# Replacements in a minibinder against Yarrowia YALI0C16049p

Target, YALI0C16049p from Yarrowia: MTMELYSYVGNSRSYAIFYILDKAGVKFTLKESLKGGVFPEDMDARFPLRKIPDLVDGDFHLRETMAVTTYLGEKYADKLGNFVPLTTLEHTKALEWMSFANTEHIPTCSLAGLMIMGQREYVQKDFARLVGIANRNVDVVLEPFLKNNTFLIGERLTYVDVFVAGATLRGFTQLWDKKWQAAHPHFTRWFKTVVNQPEFVKLFGETELCQVFKAPK

Starting minibinder: GRRSQFDDLNDSAIENIINNFDDEDDDDDDEEDSFFAVLSAYRFLLRRLKKSSPELYKEGLRLFREWRKNGGKDGIKALFEALRYLWRELMKQ

In silico complex, binder last:
């Protein structure tokens, strides 16, 4: 039975998926799906929306990064130990965190990041709105929570931390400079803890955090 | 050290990008993934070069720093051309 993943190595929406597969020792075929390149010939038939990550596990097809992450965590739980949520409450909080990250940080951090990197037209009001949403989410949810908690689920690293680190990656690489990081020490500590895990570095390389924010022009 | 499944996937991803990149595609829905995929491939190539070709590694760092100093204004195509150059030089060795 062959497992196929439609994504690319380093796709931040797929971080938890790659981490689970590597940690569990699962062999799979990566089907790269790149704009500006050739999509896999079978992608339109299997996943007509052409969005990544998408998973094929034998006859089972699954889209949505939250669903794929959850599925793989459950399937390989025996090989993952405490890296997965273990109780009903932990599973429920995992869903809450991943839904928050998927809806509040991926759209804001990624789009603002594209404007900074010159890959999306800069419109000042749109940029300010996206950054404002991202910053408010940190100020109200992530920083206060991480003041009193080392990790998002329980008292140990789980794939939920990796998922949320992926969702906030573009914030830390493009928006949140050293001054901002000093003002958000608990969230910054958590992010550095996750992205500096030896397995994270092995899979995705070293993560360079924003030093000085420069607004796009 | 020993090659992991992910080292093989990185090489394959780099070759796929090099062989199939088409900057004339104007589908905006995948704009983020296209750009970050090339950037990710470049970073993984630098990891490969650090282990296998110190001279190309230094050149790769120089090209990346130049691209970054311009604020990425040369765009994804310039980064792709640097990726393609370095990969082809590595494969000659």
């Amino acid at each position: 039975m062959t497992m196929e993943l439609y994504s690319y190595v380093g796709n931040s929406r797929s971080y938890a998926i790659f981490y689970i597969l590597d940690k569990a020792g699962v062999k799979f075929t990566l089907k790269e799906s790149l704009k500006g390149g050739v999509f896999p010939e079978d992608m339109d038939a299997r996943f007509p929306l052409r969005k990544i990550p998408d998973l094929v596990d034998g006859d089972f097809h699954l889209r949505e990064t939250m669903a794929v992450t959850t599925y793989l965590g459950e399937k390989y739980a025996d090989k993952l130990g405490n890296f997965v949520p273990l109780t009903t409450l932990e599973h429920t909080k995992a869903l809450e965190w991943m839904s928050f990250a998927n809806t509040e940080h991926i759209p804001t951090c990624s789009l603002a990041g594209l404007m900074i990197m010159g890959q999306r037209e800069y419109v000042q009001k749109d940029f300010a709105r996206l950054v404002g949403i991202a910053n408010r989410n940190v100020d109200v949810v992530l920083e206060p929570f991480l003041k009193n908690n080392t990790f998002l689920i329980g008292e140990r690293l789980t794939y939920v931390d990796v998922f949320v680190a992926g969702a906030t990656l573009r914030g830390f690489t493009q928006l949140w400079d050293k001054k901002w990081q000093a003002a958000h020490p608990h969230f910054t500590r958590w992010f550095k803890t996750v992205v500096n895990q030896p397995e994270f570095v092995k899979l995705f390389g070293e993560t360079e955090l924003c030093q000085v924010f420069k607004a796009p022009k | 050290g020993r090659r992991s499944q992910f080292d093989d996937l990185n090489d394959s991803a780099i070759e796929n990008i090099i062989n199939n990149f088409d900057d004339e595609d104007d589908d905006d829905d995948d704009e983020e993934d296209s750009f970050f995929a090339v950037l990710s491939a470049y970073r993984f190539l630098l990891r490969r070069l650090k282990k296998s070709s110190p001279e190309l590694y230094k050149e790769g760092l120089r090209l990346f720093r130049e691209w970054r100093k311009n604020g990425g204004k040369d765009g994804i195509k310039a980064l792709f051309e640097a990726l393609r150059y370095l990969w082809r030089e590595l494969m000659k060795q």

All structures and effects on binding described here were computed, not measured, and reflect how a model judged each predicted interface.

## The binder's helices and acidic loop

Design 1 made three replacements in the binder, F6→D in helix 1, E32→Q in the acidic loop that follows it and A37→F in helix 2, and it ranked worse than the starting sequence. That sequence remained the reference, the best design so far and the parent of the next. Neither binder was placed reliably on the target, so contacts could not explain the difference.

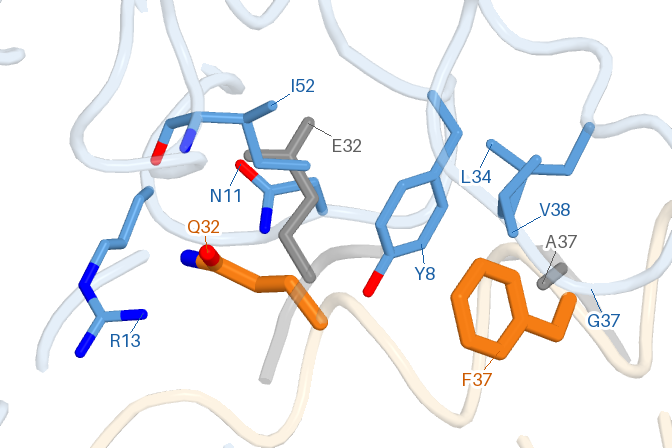
Binder E32→Q and A37→F near target Y8, N11, R13 and L34, with the old binder overlaid on the new pose, old side chains in gray, new ones in orange and target residues in blue. In every panel, a dashed line is a polar contact in that particular model; the text counts only contacts that most of the models share.

Design 2 combined R68→F in helix 3 with G71→E in the loop after it and underperformed in silico. It traded a positive charge for an aromatic ring and a flexible glycine for an acid, but its position on the target stayed uncertain.

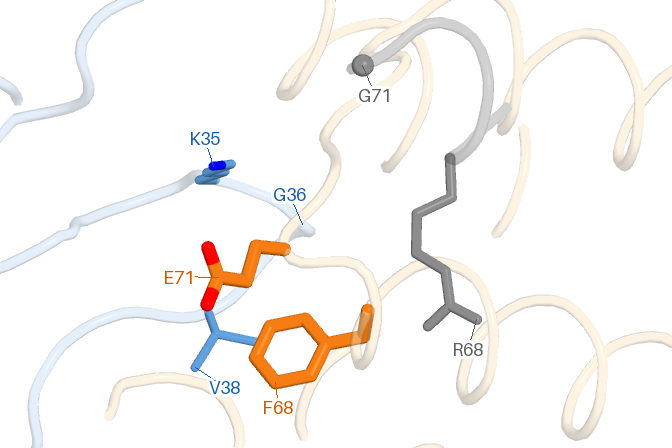
Binder R68→F and G71→E near target K35, G36 and V38, with the old binder overlaid on the new pose.

Design 3 carried N20→L at the end of helix 1, with F21→Q and D33→Y in the acidic loop. It ranked below the reference. Rearranging the polar and hydrophobic groups along this stretch produced no dependable binding mode.

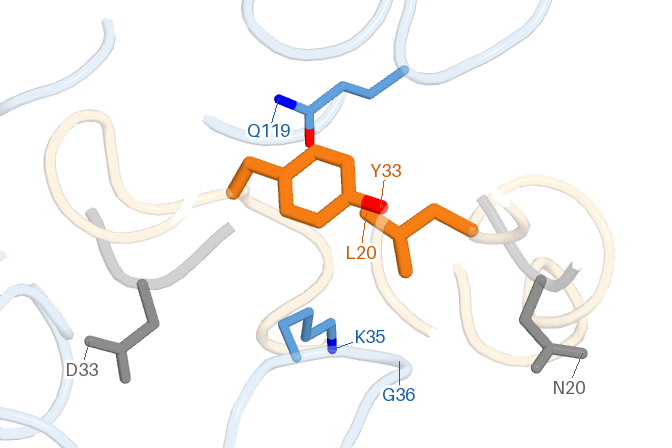
Binder D33→Y and N20→L near target K35, G36 and Q119, with the old binder overlaid on the new pose.

With F6→N, D26→G and E32→D, design 4 also ranked worse. Helix 1 lost an aromatic ring, while the loop lost one acid and had another shortened. The complex remained too uncertain to interpret.

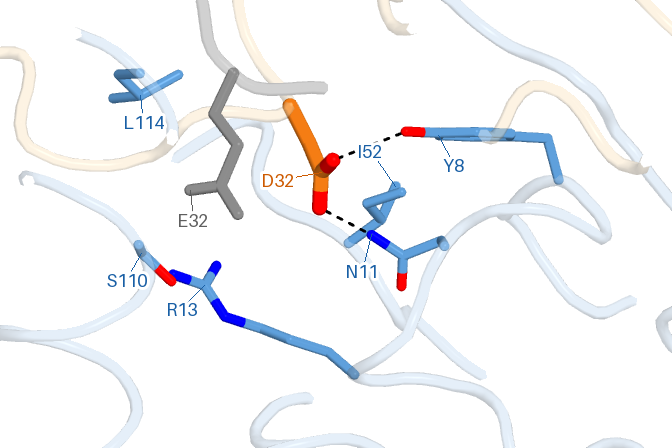
Binder E32→D near target Y8, N11, R13 and I52.

Design 5 paired the loop replacements D29→E and E32→D with F44→Y in helix 2, and it underperformed the reference in silico. These conservative changes kept the loop's charge and added a hydroxyl to the helix, without settling the binder on the target.

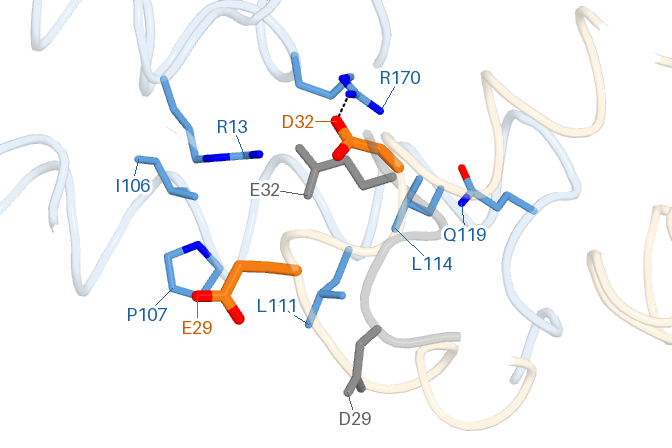
Binder E32→D and D29→E near target R13, L111, L114 and R170.

Design 6 introduced Q5→R and N10→D in helix 1 and S34→G at the start of helix 2. Its ranking was worse. Glycine generally destabilizes helices, but with no trustworthy pose the decline could not be traced to any one replacement.

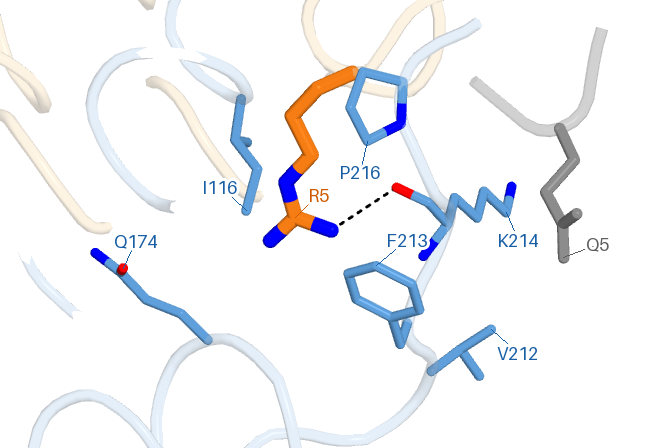
Binder Q5→R near target I116, Q174 and K214, with the old binder overlaid on the new pose.

In design 7, E32→D, W67→S and G71→Q together lowered the ranking. Helix 3 gave up a large aromatic side chain that may have supported the fold, although the unresolved complex offered no evidence on the cause.

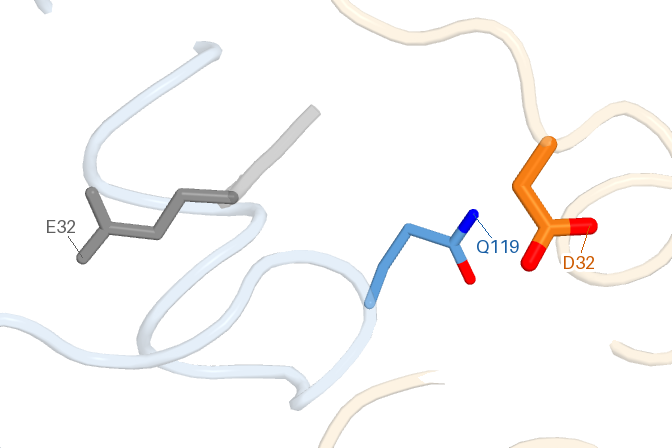
Binder E32→D near target Q119, with the old binder overlaid on the new pose.

Design 8 contained F6→Y and S12→T in helix 1 and G75→A in the loop before helix 4. It ranked worse as well. Each replacement added only a hydroxyl or methyl group, and the binder still had no well-defined site.

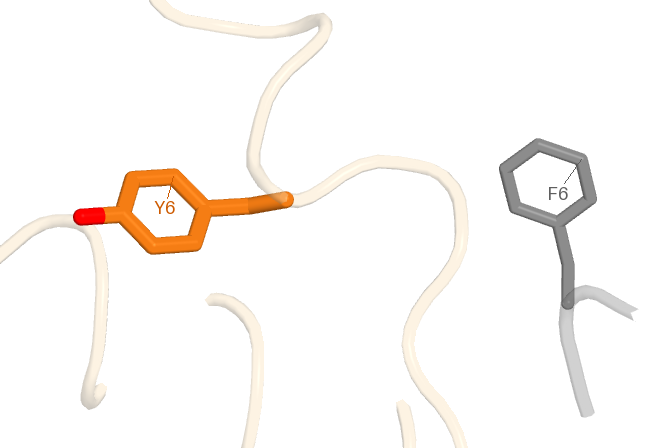
Binder F6→Y, with the old binder overlaid on the new pose and no target residue near enough to be drawn.

## Helix 2, its neighboring loops and the surface around target M117

Design 9 combined E31→D in the acidic loop, F35→I in helix 2 and G72→Y in the loop after helix 3. It outperformed the starting sequence in silico by a wide margin and became the reference. The binder now adopted a well-defined pose. Its I35 lay against target M117 and Q119, while its Y72 covered target I116 and M117 and hydrogen-bonded to target Q174. Binder D31 rested against target K35.

Two separate parts of the binder thus converged on the same methionine. Tyrosine plausibly suited this site because its ring could cover nonpolar side chains while its hydroxyl reached a polar neighbor, neither of which glycine could do. The three replacements arrived together, so their shares of the gain were unknown.

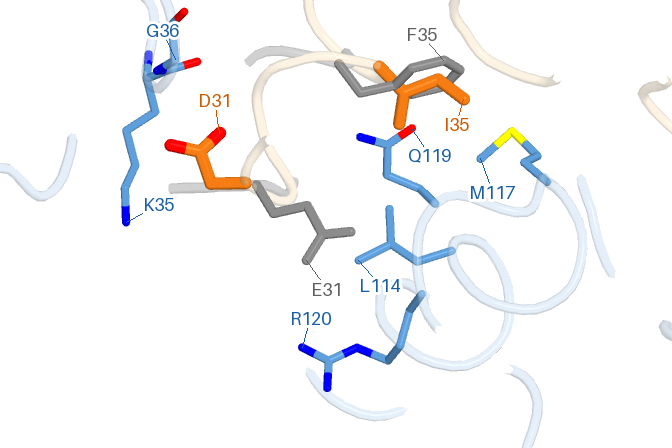
Binder F35→I and E31→D near target K35, M117, Q119 and R120.

Design 10 added D30→W, E32→Q and F44→I and ranked far worse, leaving the reference unchanged. In the reference, binder E32 had formed a salt bridge with target R120 and leaned on target L114, while binder D30 only grazed target Q119. Binder F44 had contacted target V9, G10 and F204. The new design lost that defined pose altogether. Removing two negative charges near a target arginine was one plausible cause, although a contribution from the smaller side chain at position 44 could not be excluded.

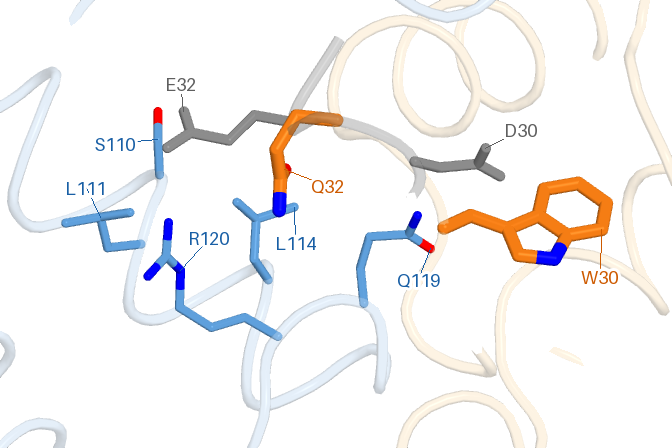
Binder E32→Q and D30→W near target L114, Q119 and R120, with the variant overlaid on the earlier pose.

Design 11, with F36→W and F44→L in helix 2, ranked better, and both replacements were carried forward. Binder F36 had sat against target S110, L114, M117 and R170. The tryptophan kept these neighbors, reached target G113 and Q174, and hydrogen-bonded to S110. Its larger ring and polar NH appeared to match a site that mixed hydrophobic and polar groups, with room left by the target's glycine.

Binder L44 retained target V9 and F204 but no longer touched G10. Elsewhere, binder I17 met target L34, and binder R47 settled against target K202 and G205. The contacts pointed toward the tryptophan, but the gain belonged to the pair.

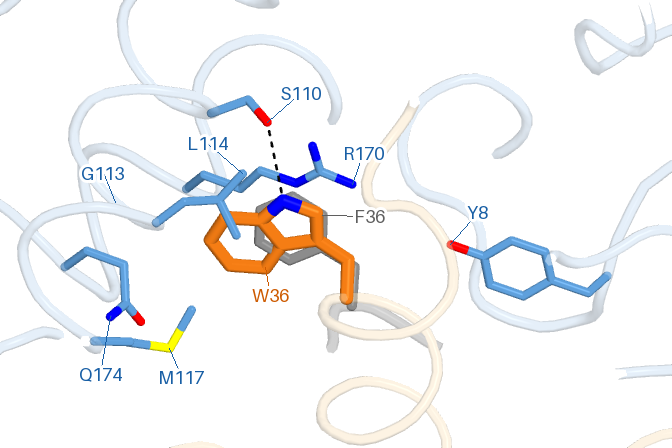
Binder F36→W among target S110, G113, L114, M117, R170 and Q174.

## Helices 1 and 2 and the target segment from V201 to E206

Design 12 introduced R2→E near the N-terminus, F6→A in helix 1 and I76→P in helix 4. It outperformed the reference in silico and took its place. Binder F6 had contacted target F18, D22, F28 and L203, whereas the alanine touched only target K202. Position 2 had no persistent partner before or after, and binder P76 met target Q119 as the isoleucine had.

Binder R43 gained contact with target E206 but lost a hydrogen bond to target T207. Binder N20 lost its contact with target G37, and binder R68 no longer lay against target E208. These changes did not readily explain the improvement. Alanine may have let helix 1 sit more comfortably, and proline can suit the start of a helix, but neither effect was isolated.

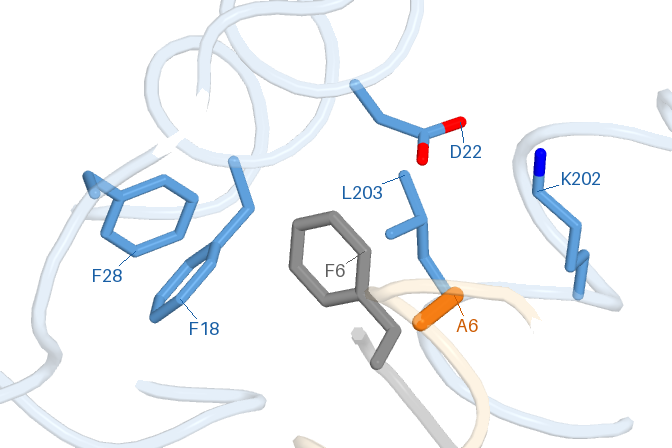
Binder F6→A near target F18, D22, F28, K202 and L203.

Design 13 placed R43→N, R47→M and K50→E along one face of helix 2. It ranked far below the reference and was discarded. Binder R43 had hydrogen-bonded to target Y15 and the backbone of F204 while lying along target F204, G205 and E206. Binder R47 had hydrogen-bonded to the backbone of target V201 and K202, and binder K50 had formed a salt bridge with target E206.

After the replacements, the binder could no longer be placed reliably. The arginines had addressed the end of a target helix, where exposed backbone carbonyls favor positively charged hydrogen-bond donors. Asparagine was probably too short, methionine could not donate such bonds, and glutamate put a like charge beside target E206.

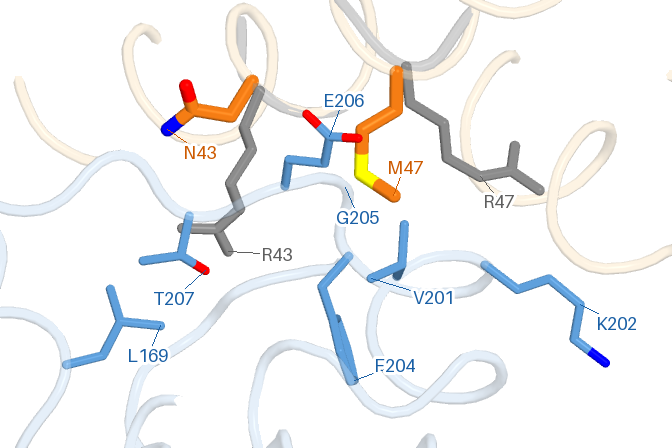
Binder R43→N and R47→M near target V201, K202, F204 and E206, with the variant overlaid on the earlier pose.

## The central aromatic site and its flanking polar contacts

Design 14 combined A13→K and S34→L with the reversion W36→F, and it underperformed sharply in silico. The phenylalanine kept target L114, M117 and R170 but lost S110, G113 and Q174. Binder A13 had made a backbone hydrogen bond to target E32, and the lysine instead formed a salt bridge with that residue and touched target Y8. Binder N16 lost its own contact with target E32.

Binder position 34 remained peripheral, brushing target K35 as serine and target L34 as leucine. The result agreed with design 11 in favoring tryptophan at position 36, though a disturbance of helix 1 may also have contributed. The reference was retained.

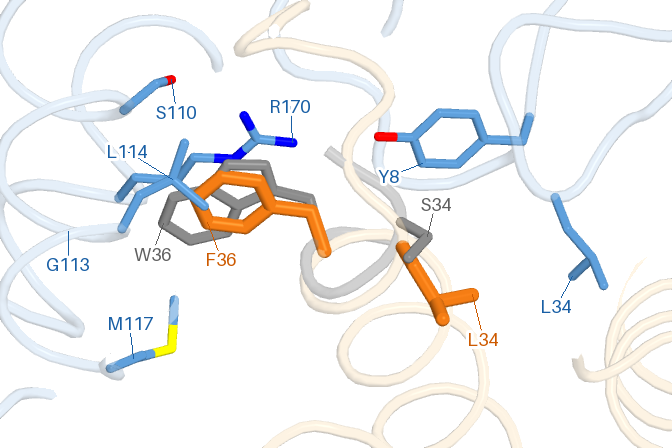
Binder W36→F and S34→L near target L34, S110, G113, L114, M117 and R170.

Design 15, carrying F21→Y and R68→N, ranked far worse and was not kept. Neither aromatic residue at binder position 21 held a lasting contact with the target. Binder R68 in helix 3 had formed a salt bridge with target E208, which the shorter, neutral asparagine did not replace. Binder W67 gained a contact with target M117. The lost charge pair was the most visible explanation, although the tyrosine could have acted through the binder's own conformation.

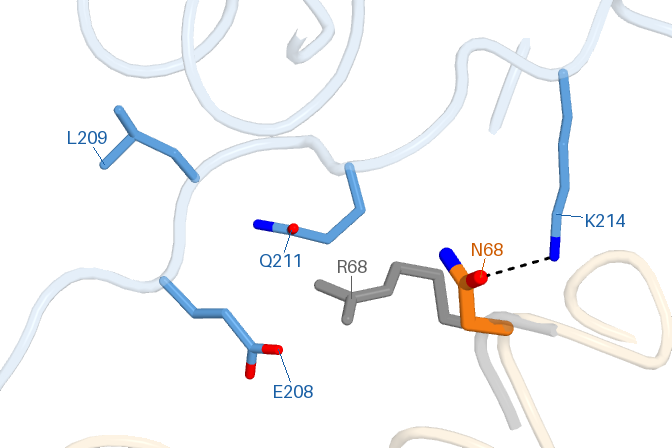
Binder R68→N near target E208, L209, Q211 and K214.

Design 16 tested I17→E, A37→V and R43→Q and ranked worse, so the reference stood. Binder I17 had made a hydrophobic contact with target L34, and the glutamate found no stable partner. Binder V37 touched target Y8, as the alanine had.

Binder Q43 preserved much of the arginine's role, including the hydrogen bond to the backbone of target F204 and the contact along F204 to E206. It lost the bond to target Y15 but added bonds to target T207 and the backbone of E206. The decline may therefore have reflected the lost hydrophobic contact at position 17, the lost charge and reach at position 43, or both.

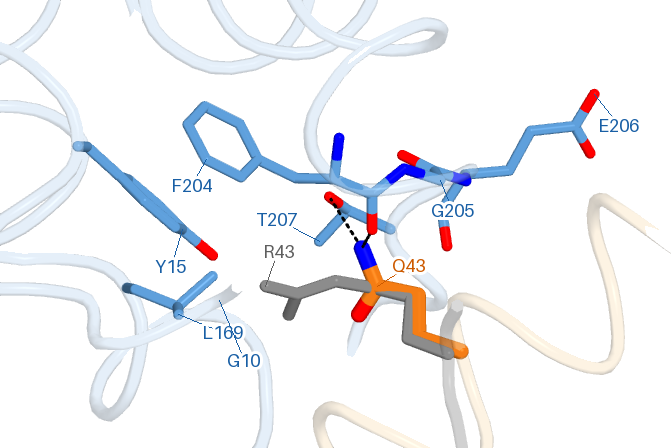
Binder R43→Q near target Y15, F204, G205, E206 and T207.

## The start of helix 1, the acidic loop and helix 2

Design 17 made the replacements Q5→E and S34→G, fell far behind the reference in silico and was dropped. Binder Q5 had hydrogen-bonded to the backbone of target V26 and F28 and rested on K27 and F28. The glutamate held none of these contacts. It matches glutamine in size but lacks the amide NH2 that can donate to backbone carbonyls, which probably released this end of helix 1.

Consistent with such a shift, binder L9 moved from target F28 to target V9. Binder I35 gained a backbone hydrogen bond to target Q119, and binder W67 met target M117, without rescuing the ranking. Binder G34 only skimmed target Q119, but it may have loosened the start of helix 2.

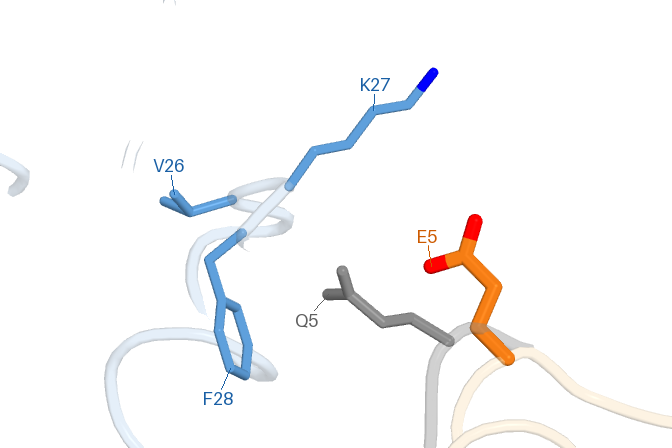
Binder Q5→E near target V26, K27 and F28.

Design 18 combined D29→Y, D30→Q and L44→I and ranked about level with the reference, which was kept. Binder D29 had formed a salt bridge with target K51, while binder D30 had paired with target R120 and contacted L111 and L114. Both new side chains merely brushed target K51. Binder I44 met target V9 and F204 just as the leucine had.

New contacts may have offset the losses, as binder L9 reached target V9, binder N10 hydrogen-bonded to the backbone of target L203, and binder E32 hydrogen-bonded to target Y8. The tolerance of isoleucine also suggested that the loop replacements, more than F44→I, had undermined design 10.

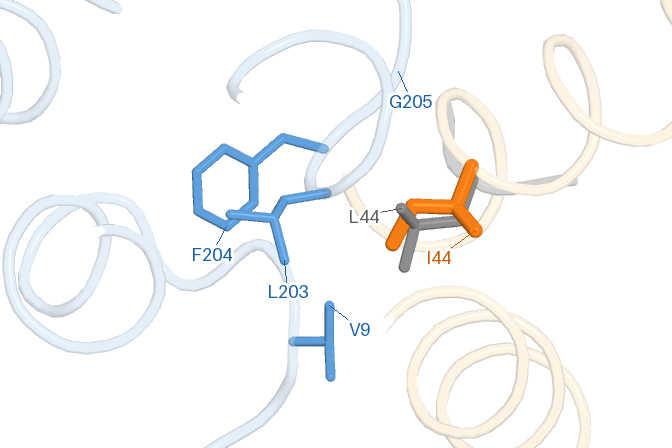
Binder L44→I near target V9, L203, F204 and G205.

## The overall interface

Design 12 was the best overall, ranking far above the starting sequence with a confidently predicted interface. It carried R2→E, F6→A, E31→D, F35→I, F36→W, F44→L, G72→Y and I76→P.

Final minibinder: GERSQADDLNDSAIENIINNFDDEDDDDDDDEDSIWAVLSAYRLLLRRLKKSSPELYKEGLRLFREWRKNGYKDGPKALFEALRYLWRELMKQ

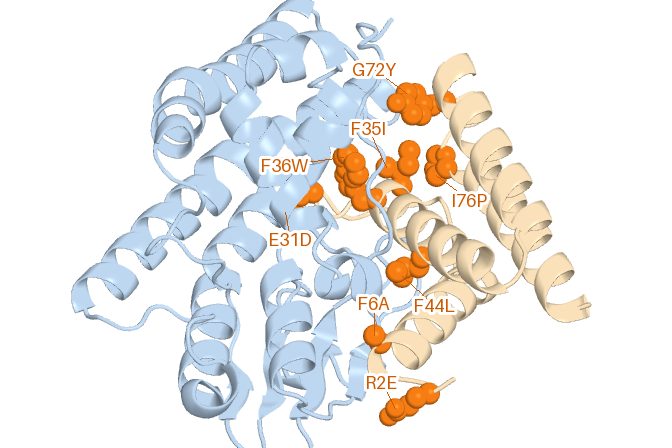
The whole final complex, with the target in pale blue, the binder in pale orange and side chains that differ from the start as orange spheres.

The predictions favored a hydrophobic center around target L114, I116 and M117, covered by an aliphatic side chain at binder position 35, tryptophan at 36 and tyrosine at 72. Both rings carried a polar group suited to the nearby target S110 or Q174. Leucine or isoleucine at binder position 44 fitted target V9 and F204, and a hydrophobic residue at binder position 17 suited target L34. Binder position 6 did not need a large ring.

Around this center, the predictions favored long, basic side chains at binder positions 43, 47, 50 and 68, facing the target backbone from V201 to F204 and the acids E206 and E208. They also favored a hydrogen-bond donor such as glutamine at binder position 5, facing the backbone of target V26 and F28. The acidic loop complemented target R13, K51 and R120, but its partners shifted between designs, and the salt bridges from binder D29 and D30 appeared dispensable.

Since every design changed several residues, these preferences remain inferences. The changes most associated with weaker predicted binding, and best avoided, were stripping the basic face of helix 2, removing the charge at position 68, shrinking W36 and placing an acid at position 5 or 17.